Student: The target is an HTH-type transcriptional regulator from Alphaproteobacteria: MPTDRSHAEALADIAVLFGLSRPAGQCFASIWRAAQPPCADDLVQTLGLSRSNVSTALKELREWGLIATARRLGDRKDYFTAPPDLWETVRMLAAGQARRRLRPILDRIQSEGAEPTDPRAADLRAVLRKVAQTLEELAALDIAALGAVMGEEPSHPPKKNKKKKKKGAGG

The starting minibinder is: MRKITRKEAEELILESGDTSLLLPFYQFVNYGRDPEELEEEDEDDIIDTEGFYNFLKRYYPGTNFIEKFLKLVQ

Co-folded model of the target and the binder:
């Protein structure tokens, strides 16, 4: 059964609160609510948005890590899913804040030079840097690790450890 | 349970005529993966059938999805 519409609207509002565009919030809520993975044309039809708006929204959602793309055998269309675990969604929204919103502000402040005589400016930079780092570290935890902290056992398989690429001595 | 590839599992779901498992299946195979990893995935990868069973148990406990999945992979 599709998820209740009022809860989907709340999820879209939360996504916008975290800094997603309104079309991205609408697309995400529609994907999250759907009983079957929608394609872009389904979202255009359901939301009444232009194809251009949906395309841009889907790109934003992928960059934030909020949706995954799936392809069916013999079908070149992209279909979209949201994670079944809302803790994953919240984690990705928090990380997106750090990467997409906080980091550019930090970079701007630091590129305009130091303010060594004003301890309030120094304090602001230190706090924002720590917050951004903390949010990014939260995003690096996999769902199994997060579930263990919360006292739950996730049902997905652990991701295989990626082998670290070892570069030759040409270094 | 026998070993099946991602391609074989998807074919079984699509050919069953009841595609209700598609959403949880795609959620499972992509769960926790970076977008860049999705571009590198191999349809010949063996799926973790016990993992998918546990995924359905955790996220879809009020459904008959476990029963459907077990019938498909017999």
């Amino acid at each position: 059964m599709p998820t209740d519409r009022s809860h989907a609207e709340a999820l879209a509002d939360i996504a916008v609160l975290f800094g997603l565009s309104r079309p991205a919030g609408q697309c995400f809520a529609s994907i999250w609510r759907a009983a079957q993975p929608p394609c872009a044309d389904d979202l255009v039809q359901t939301l009444g948005l232009s194809r251009s708006n949906v395309s841009t929204a889907l790109k934003e959602l992928r960059e934030w890590g909020l949706i995954a793309t799936a392809r069916r055998l013999g079908d070149r269309k992209d279909y979209f899913t949201a994670p079944p675990d809302l803790w994953e969604t919240v984690r990705m929204l928090a990380a997106g804040q750090a990467r997409r919103r906080l980091r550019p502000i930090l970079d701007r402040i630091q590129s305009e030079g130091a303010e060594p005589t004003d301890p309030r400016a120094a304090d602001l930079r230190a706090v924002l840097r720590k917050v951004a780092q903390t949010l990014e570290e939260l995003a690096a935890l996999d769902i199994a690790a997060l579930g263990a902290v919360m006292g739950e056992e996730p049902s997905h398989p652990p991701k295989k450890n990626k082998k670290k690429k070892k570069k030759g001595a040409g270094g | 349970m026998r070993k099946i590839t991602r391609k074989e599992a998807e074919e079984l779901i699509l050919e069953s005529g009841d595609t209700s498992l598609l959403l949880p299946f795609y959620q499972f195979v992509n769960y926790g993966r970076d977008p860049e990893e999705l571009e590198e995935e191999d349809e010949d990868d063996i799926i973790d059938t016990e993992g998918f069973y546990n995924f359905l148990k955790r996220y879809y406990p009020g459904t008959n999805f476990i029963e459907k999945f077990l019938k498909l992979v017999q």

Tutor: All structures and binding outcomes here are computed, not measured.

Student: Are the binder swaps Lys3→Glu, Tyr31→Trp and Glu37→Asp deleterious to binding?

Tutor: No, they are predicted to be advantageous, and become the reference, our best design so far. Tyr31 touched the target's Ile143. In a shifted pose, the larger Trp31 lies against target residues Leu66 to Ala68 and Ala82 to Pro84, and hydrogen-bonds to Thr81. Asp37 loses a salt bridge to the target's Lys159, and position 3 makes no steady contact. Tryptophan plausibly suits that largely nonpolar patch, but the swaps share the credit.

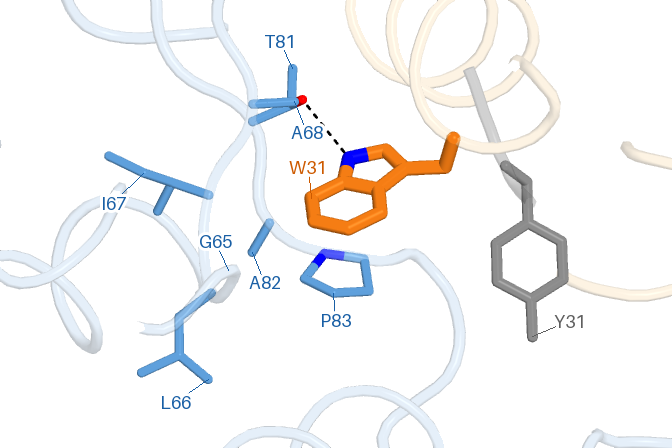
Tyr31→Trp near the target's Leu66, Thr81 and Pro83, with the old side chain gray, the new orange and target residues blue. In every panel, a dashed line is a polar contact in that particular model; the discussion ignores those that don't recur across predictions.

Student: Is binding preserved, improved or reduced following Leu22→Tyr?

Tutor: Reduced, in the prediction. Leucine grazed the target's Gln36 and Arg72. Tyrosine settles against Gln36, but the binder shifts, and its Trp31 loses the target's Leu66, Thr81 and Ala82, which may explain the cost.

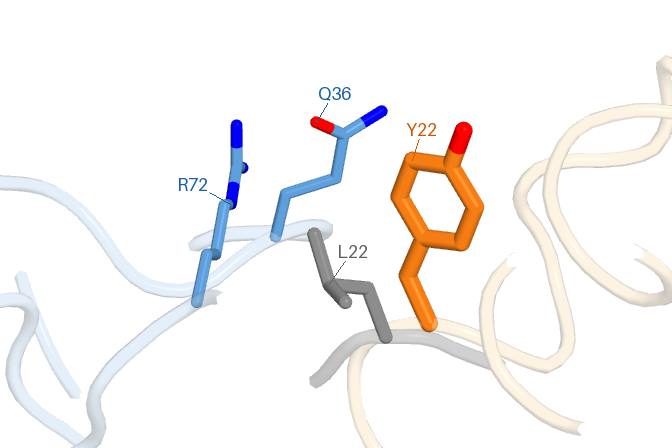
Leu22→Tyr beside the target's Gln36 and Arg72.

Student: Are Glu3→Lys, Leu23→Trp and Trp31→Tyr neutral together?

Tutor: No, they are predicted to be severely detrimental, leaving no reliable pose. Leu23 rested on the target's Ala35 and Pro37, where tryptophan may be too bulky, and Trp31's broad contact is given up too. Neither can be blamed alone.

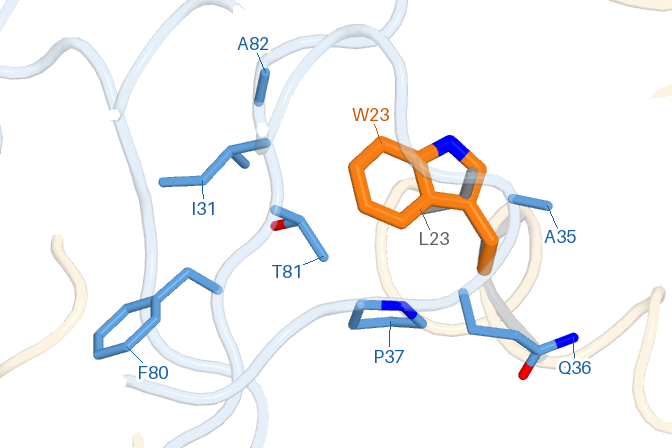
Leu23→Trp, overlaid on the reference pose, near the target's Ala35, Gln36 and Pro37.

Student: Do Lys7→Arg and Glu10→Gln harm binding?

Tutor: Yes, the pair is predicted to be deleterious. Arg7 touches the target's Leu73 as lysine did, and Gln10 turns a glancing contact into a hydrogen bond with that residue's backbone. However, the pose moves and the binder's Asp48 leaves the target's Asn161. An added hydrogen bond guarantees nothing.

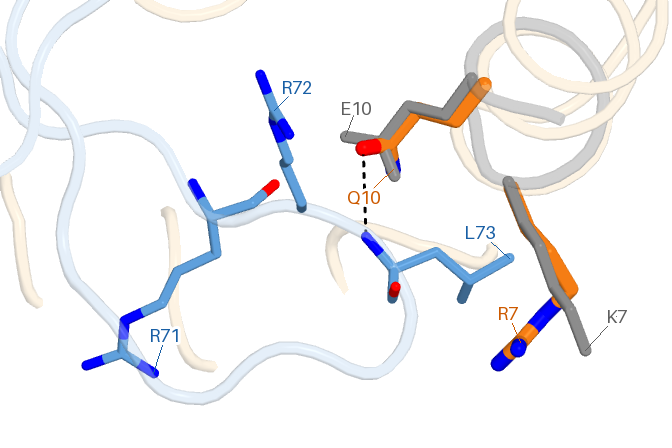
Glu10→Gln and Lys7→Arg by the target's Arg71, Arg72 and Leu73.

Student: Does Phe65→Tyr preserve, improve or reduce binding?

Tutor: It reduces predicted binding. Neither side chain steadily touches the target, yet Trp31 loses its contacts with the target's Thr81, Ala82 and Pro84. Perhaps the added hydroxyl disturbs the binder's own packing.

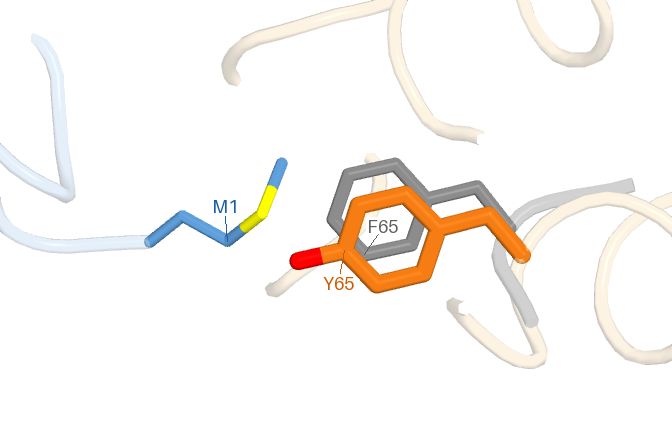
Phe65→Tyr with the target's Met1.

Student: Is combining Glu10→Leu, Asp45→Ser and Ile46→Leu a neutral change?

Tutor: No, it is expected to be detrimental. Leu10 makes a nonpolar contact with the target's Leu73, but binder positions 45 and 46 lose their faint contacts with the target's tail. As the pose shifts, the binder's Gln27 also leaves the target's Thr81.

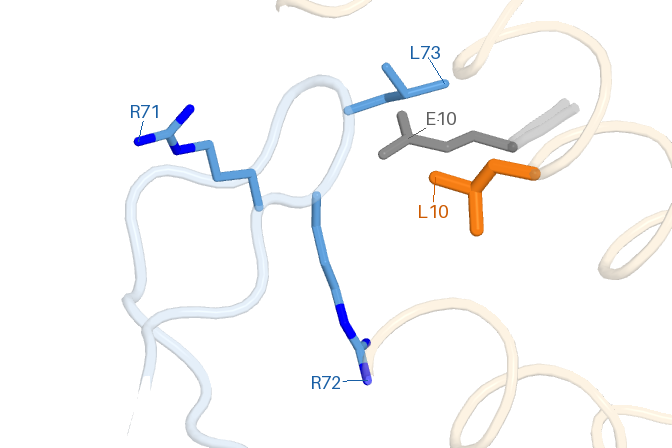
Glu10→Leu near the target's Arg71, Arg72 and Leu73.

Student: Is Glu3→Lys alone deleterious?

Tutor: Yes, according to the prediction. Neither residue has a steady target contact, but the binder moves, its Thr19 losing a hydrogen bond to the target's Gln36 and its Trp31 slipping off Leu66 and Ile67. So Glu3 may have contributed indirectly in the first round.

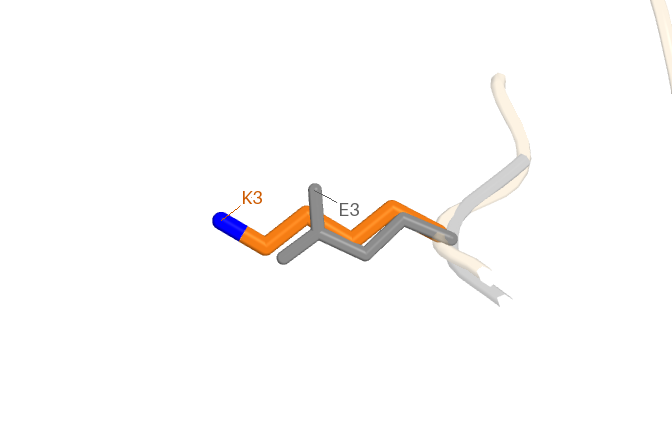
Glu3→Lys, with the old binder overlaid on the new pose and no target residue near enough to show.

Student: Is binding preserved, improved or reduced following Glu10→Val, Tyr26→Phe and Asn30→Trp?

Tutor: Sharply reduced in the model, with no dependable pose. Glu10 only brushed the target, while Tyr26 lay on its Pro37 and Ala70. Asn30 touched the target's Ala68 and hydrogen-bonded to the Thr69 backbone. A bulky tryptophan might spoil that fit, though this round doesn't isolate it.

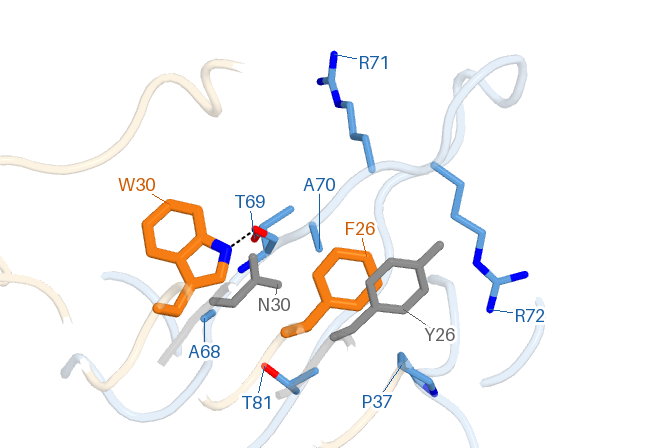
Asn30→Trp and Tyr26→Phe near the target's Pro37, Ala68, Thr69 and Ala70.

Student: Are Tyr26→Phe, Glu41→Asp and Gly51→Ala neutral for binding?

Tutor: Yes, roughly neutral as predicted, so the reference stays. Phe26 keeps the target's Ala70 and trades Pro37 for Arg72, while the other two positions make no steady contact. The hydroxyl seems dispensable, which points suspicion at the previous round's other swaps.

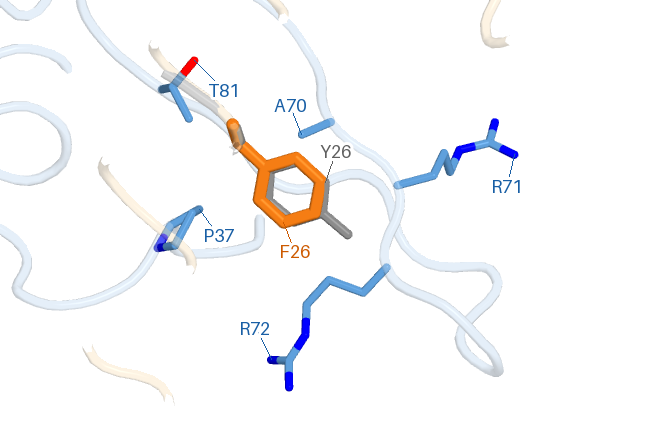
Tyr26→Phe among the target's Pro37, Ala70 and Arg72.

Student: Are Glu11→Lys and Gly51→Ala deleterious?

Tutor: No, they are predicted to be advantageous, and both enter the reference. Glu11 had no steady partner, whereas Lys11 reaches the target's Leu73, presumably with its hydrocarbon stem. Ala51 makes no steady contact but might stabilize its helix. Either could be responsible.

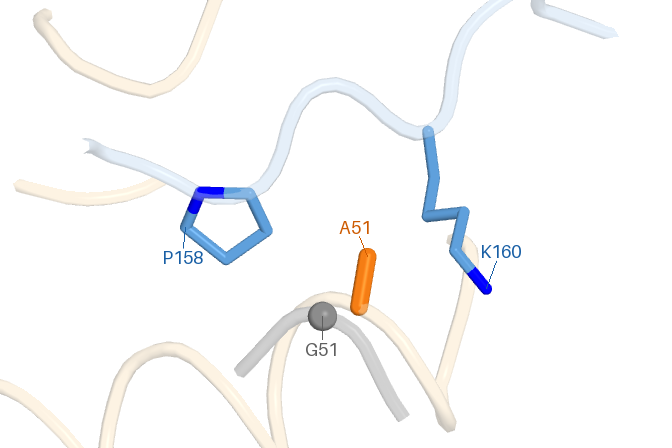
Gly51→Ala with the target's Pro158 and Lys160.

Student: Do Leu23→Phe and Asp48→Val preserve, improve or reduce binding?

Tutor: They greatly reduce predicted binding, and no convincing pose emerges. Asp48 only skimmed the target's Lys160, while Leu23 sat on its Ala35 and Pro37. Both designs with an aromatic at 23 fare badly, hinting at limited room.

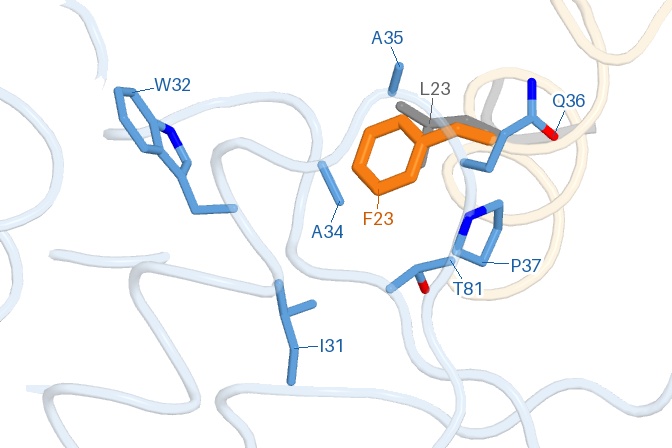
Leu23→Phe, overlaid on the reference pose, by the target's Ala35, Gln36 and Pro37.

Student: Are Tyr26→Glu and Asp44→Lys neutral?

Tutor: No, the model finds them strongly detrimental. Glu26 keeps tyrosine's partners and adds a salt bridge to the target's Arg72, while position 44 loses a faint contact with its Lys165. But the binder shifts, Asn30 leaving the target's Ala68 and Trp31 losing its hydrogen bond to Thr81. A charge may be a poor substitute for a ring over proline and alanine.

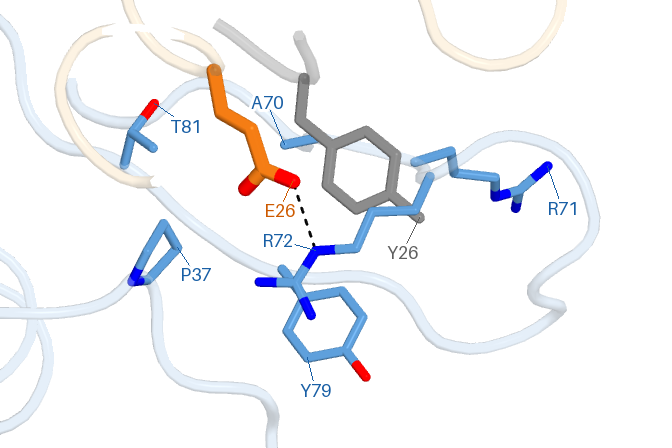
Tyr26→Glu near the target's Pro37, Ala70 and Arg72.

Student: Do Arg6→Leu and Leu22→Tyr harm binding?

Tutor: No, they are predicted to help, and are carried forward. Tyr22 lies against the target's Arg72 as leucine did, and position 6 has no steady contact. Trp31 gains a hydrogen bond to the target's Ala82 backbone, and the binder's Arg33 no longer sits near the like-charged Lys163 of the target. Leu22→Tyr hurt earlier, so Leu6 or the altered background may make the difference.

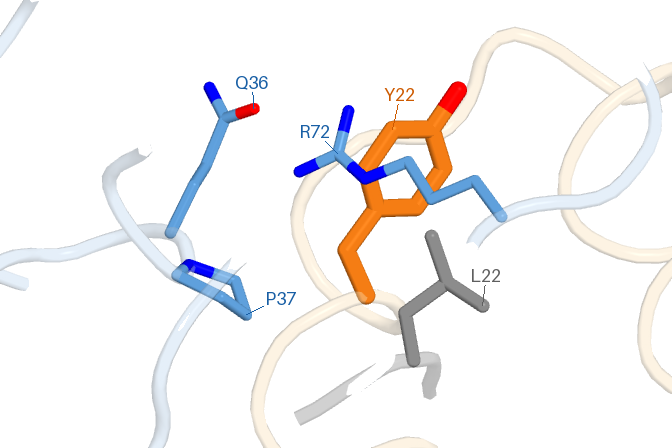
Leu22→Tyr beside the target's Gln36, Pro37 and Arg72.

Student: Is binding preserved, improved or reduced following Asp48→Val alone?

Tutor: Improved, in the prediction, so it joins the reference. Neither residue steadily touches the target. The pose shifts and the binder's Thr19 gains a hydrogen bond to the target's Gln36, though the contacts don't reveal why. This makes Phe23 the likelier culprit in the earlier pairing.

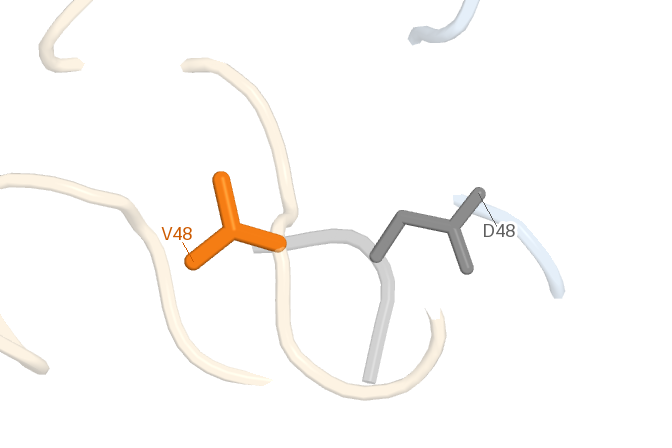
Asp48→Val, with the old binder overlaid on the new pose and no target residue within drawing range.

Student: Are Tyr26→Leu and Glu36→Trp neutral?

Tutor: No, they are predicted to be highly detrimental, with no trustworthy pose. The binder's Glu36 had no steady contact, whereas Tyr26 spanned the target's Pro37, Ala70 and Arg72. Leucine may lack the flat surface needed, although Trp36 could also contribute.

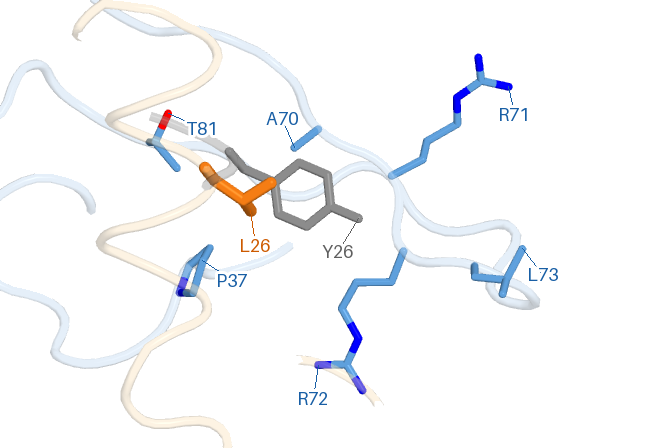
Tyr26→Leu near the target's Pro37, Ala70 and Arg72.

Student: Which design comes out best?

Tutor: The reference made by adding Asp48→Val, predicted to bind far better than the start: MREITLKEAEKLILESGDTSLYLPFYQFVNWGRDPEDLEEEDEDDIIVTEAFYNFLKRYYPGTNFIEKFLKLVQ

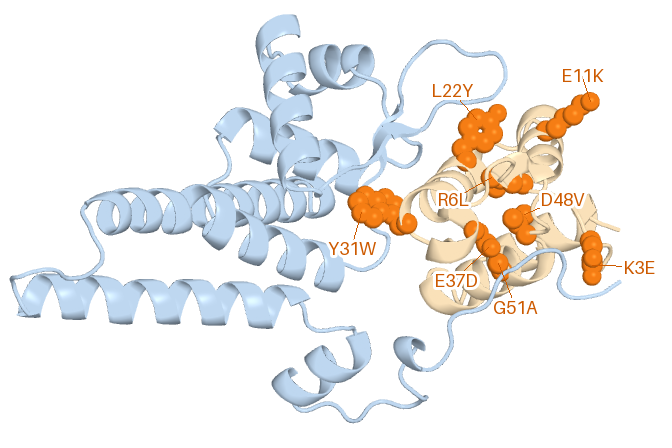
The final complex, with the target pale blue, the binder pale orange and side chains differing from the start as orange spheres.

Student: What does this target want from a binder?

Tutor: The predictions favor an interface carried by the binder's second helix. They favor tryptophan at 31, covering the target's Leu66 to Ala68 and Thr81 to Pro84, an aromatic ring at 26 over Pro37, Ala70 and Arg72, and a compact leucine at 23 against Ala35 and Pro37. Polar Thr19, Gln27 and Asn30 supply hydrogen bonds to the target's Gln36, Ala82 and Thr81, respectively. Around these, binder residues Glu10 and Leu14 meet the target's Leu73, Tyr22 meets Arg72, and Phe55 and Tyr59 meet Pro84.

They disfavor Lys3, Tyr65 and, less certainly because those swaps came in groups, bulky rings at 23 or 30 and loss of the ring at 26. Above all, avoid swaps that gain a local contact while loosening Trp31.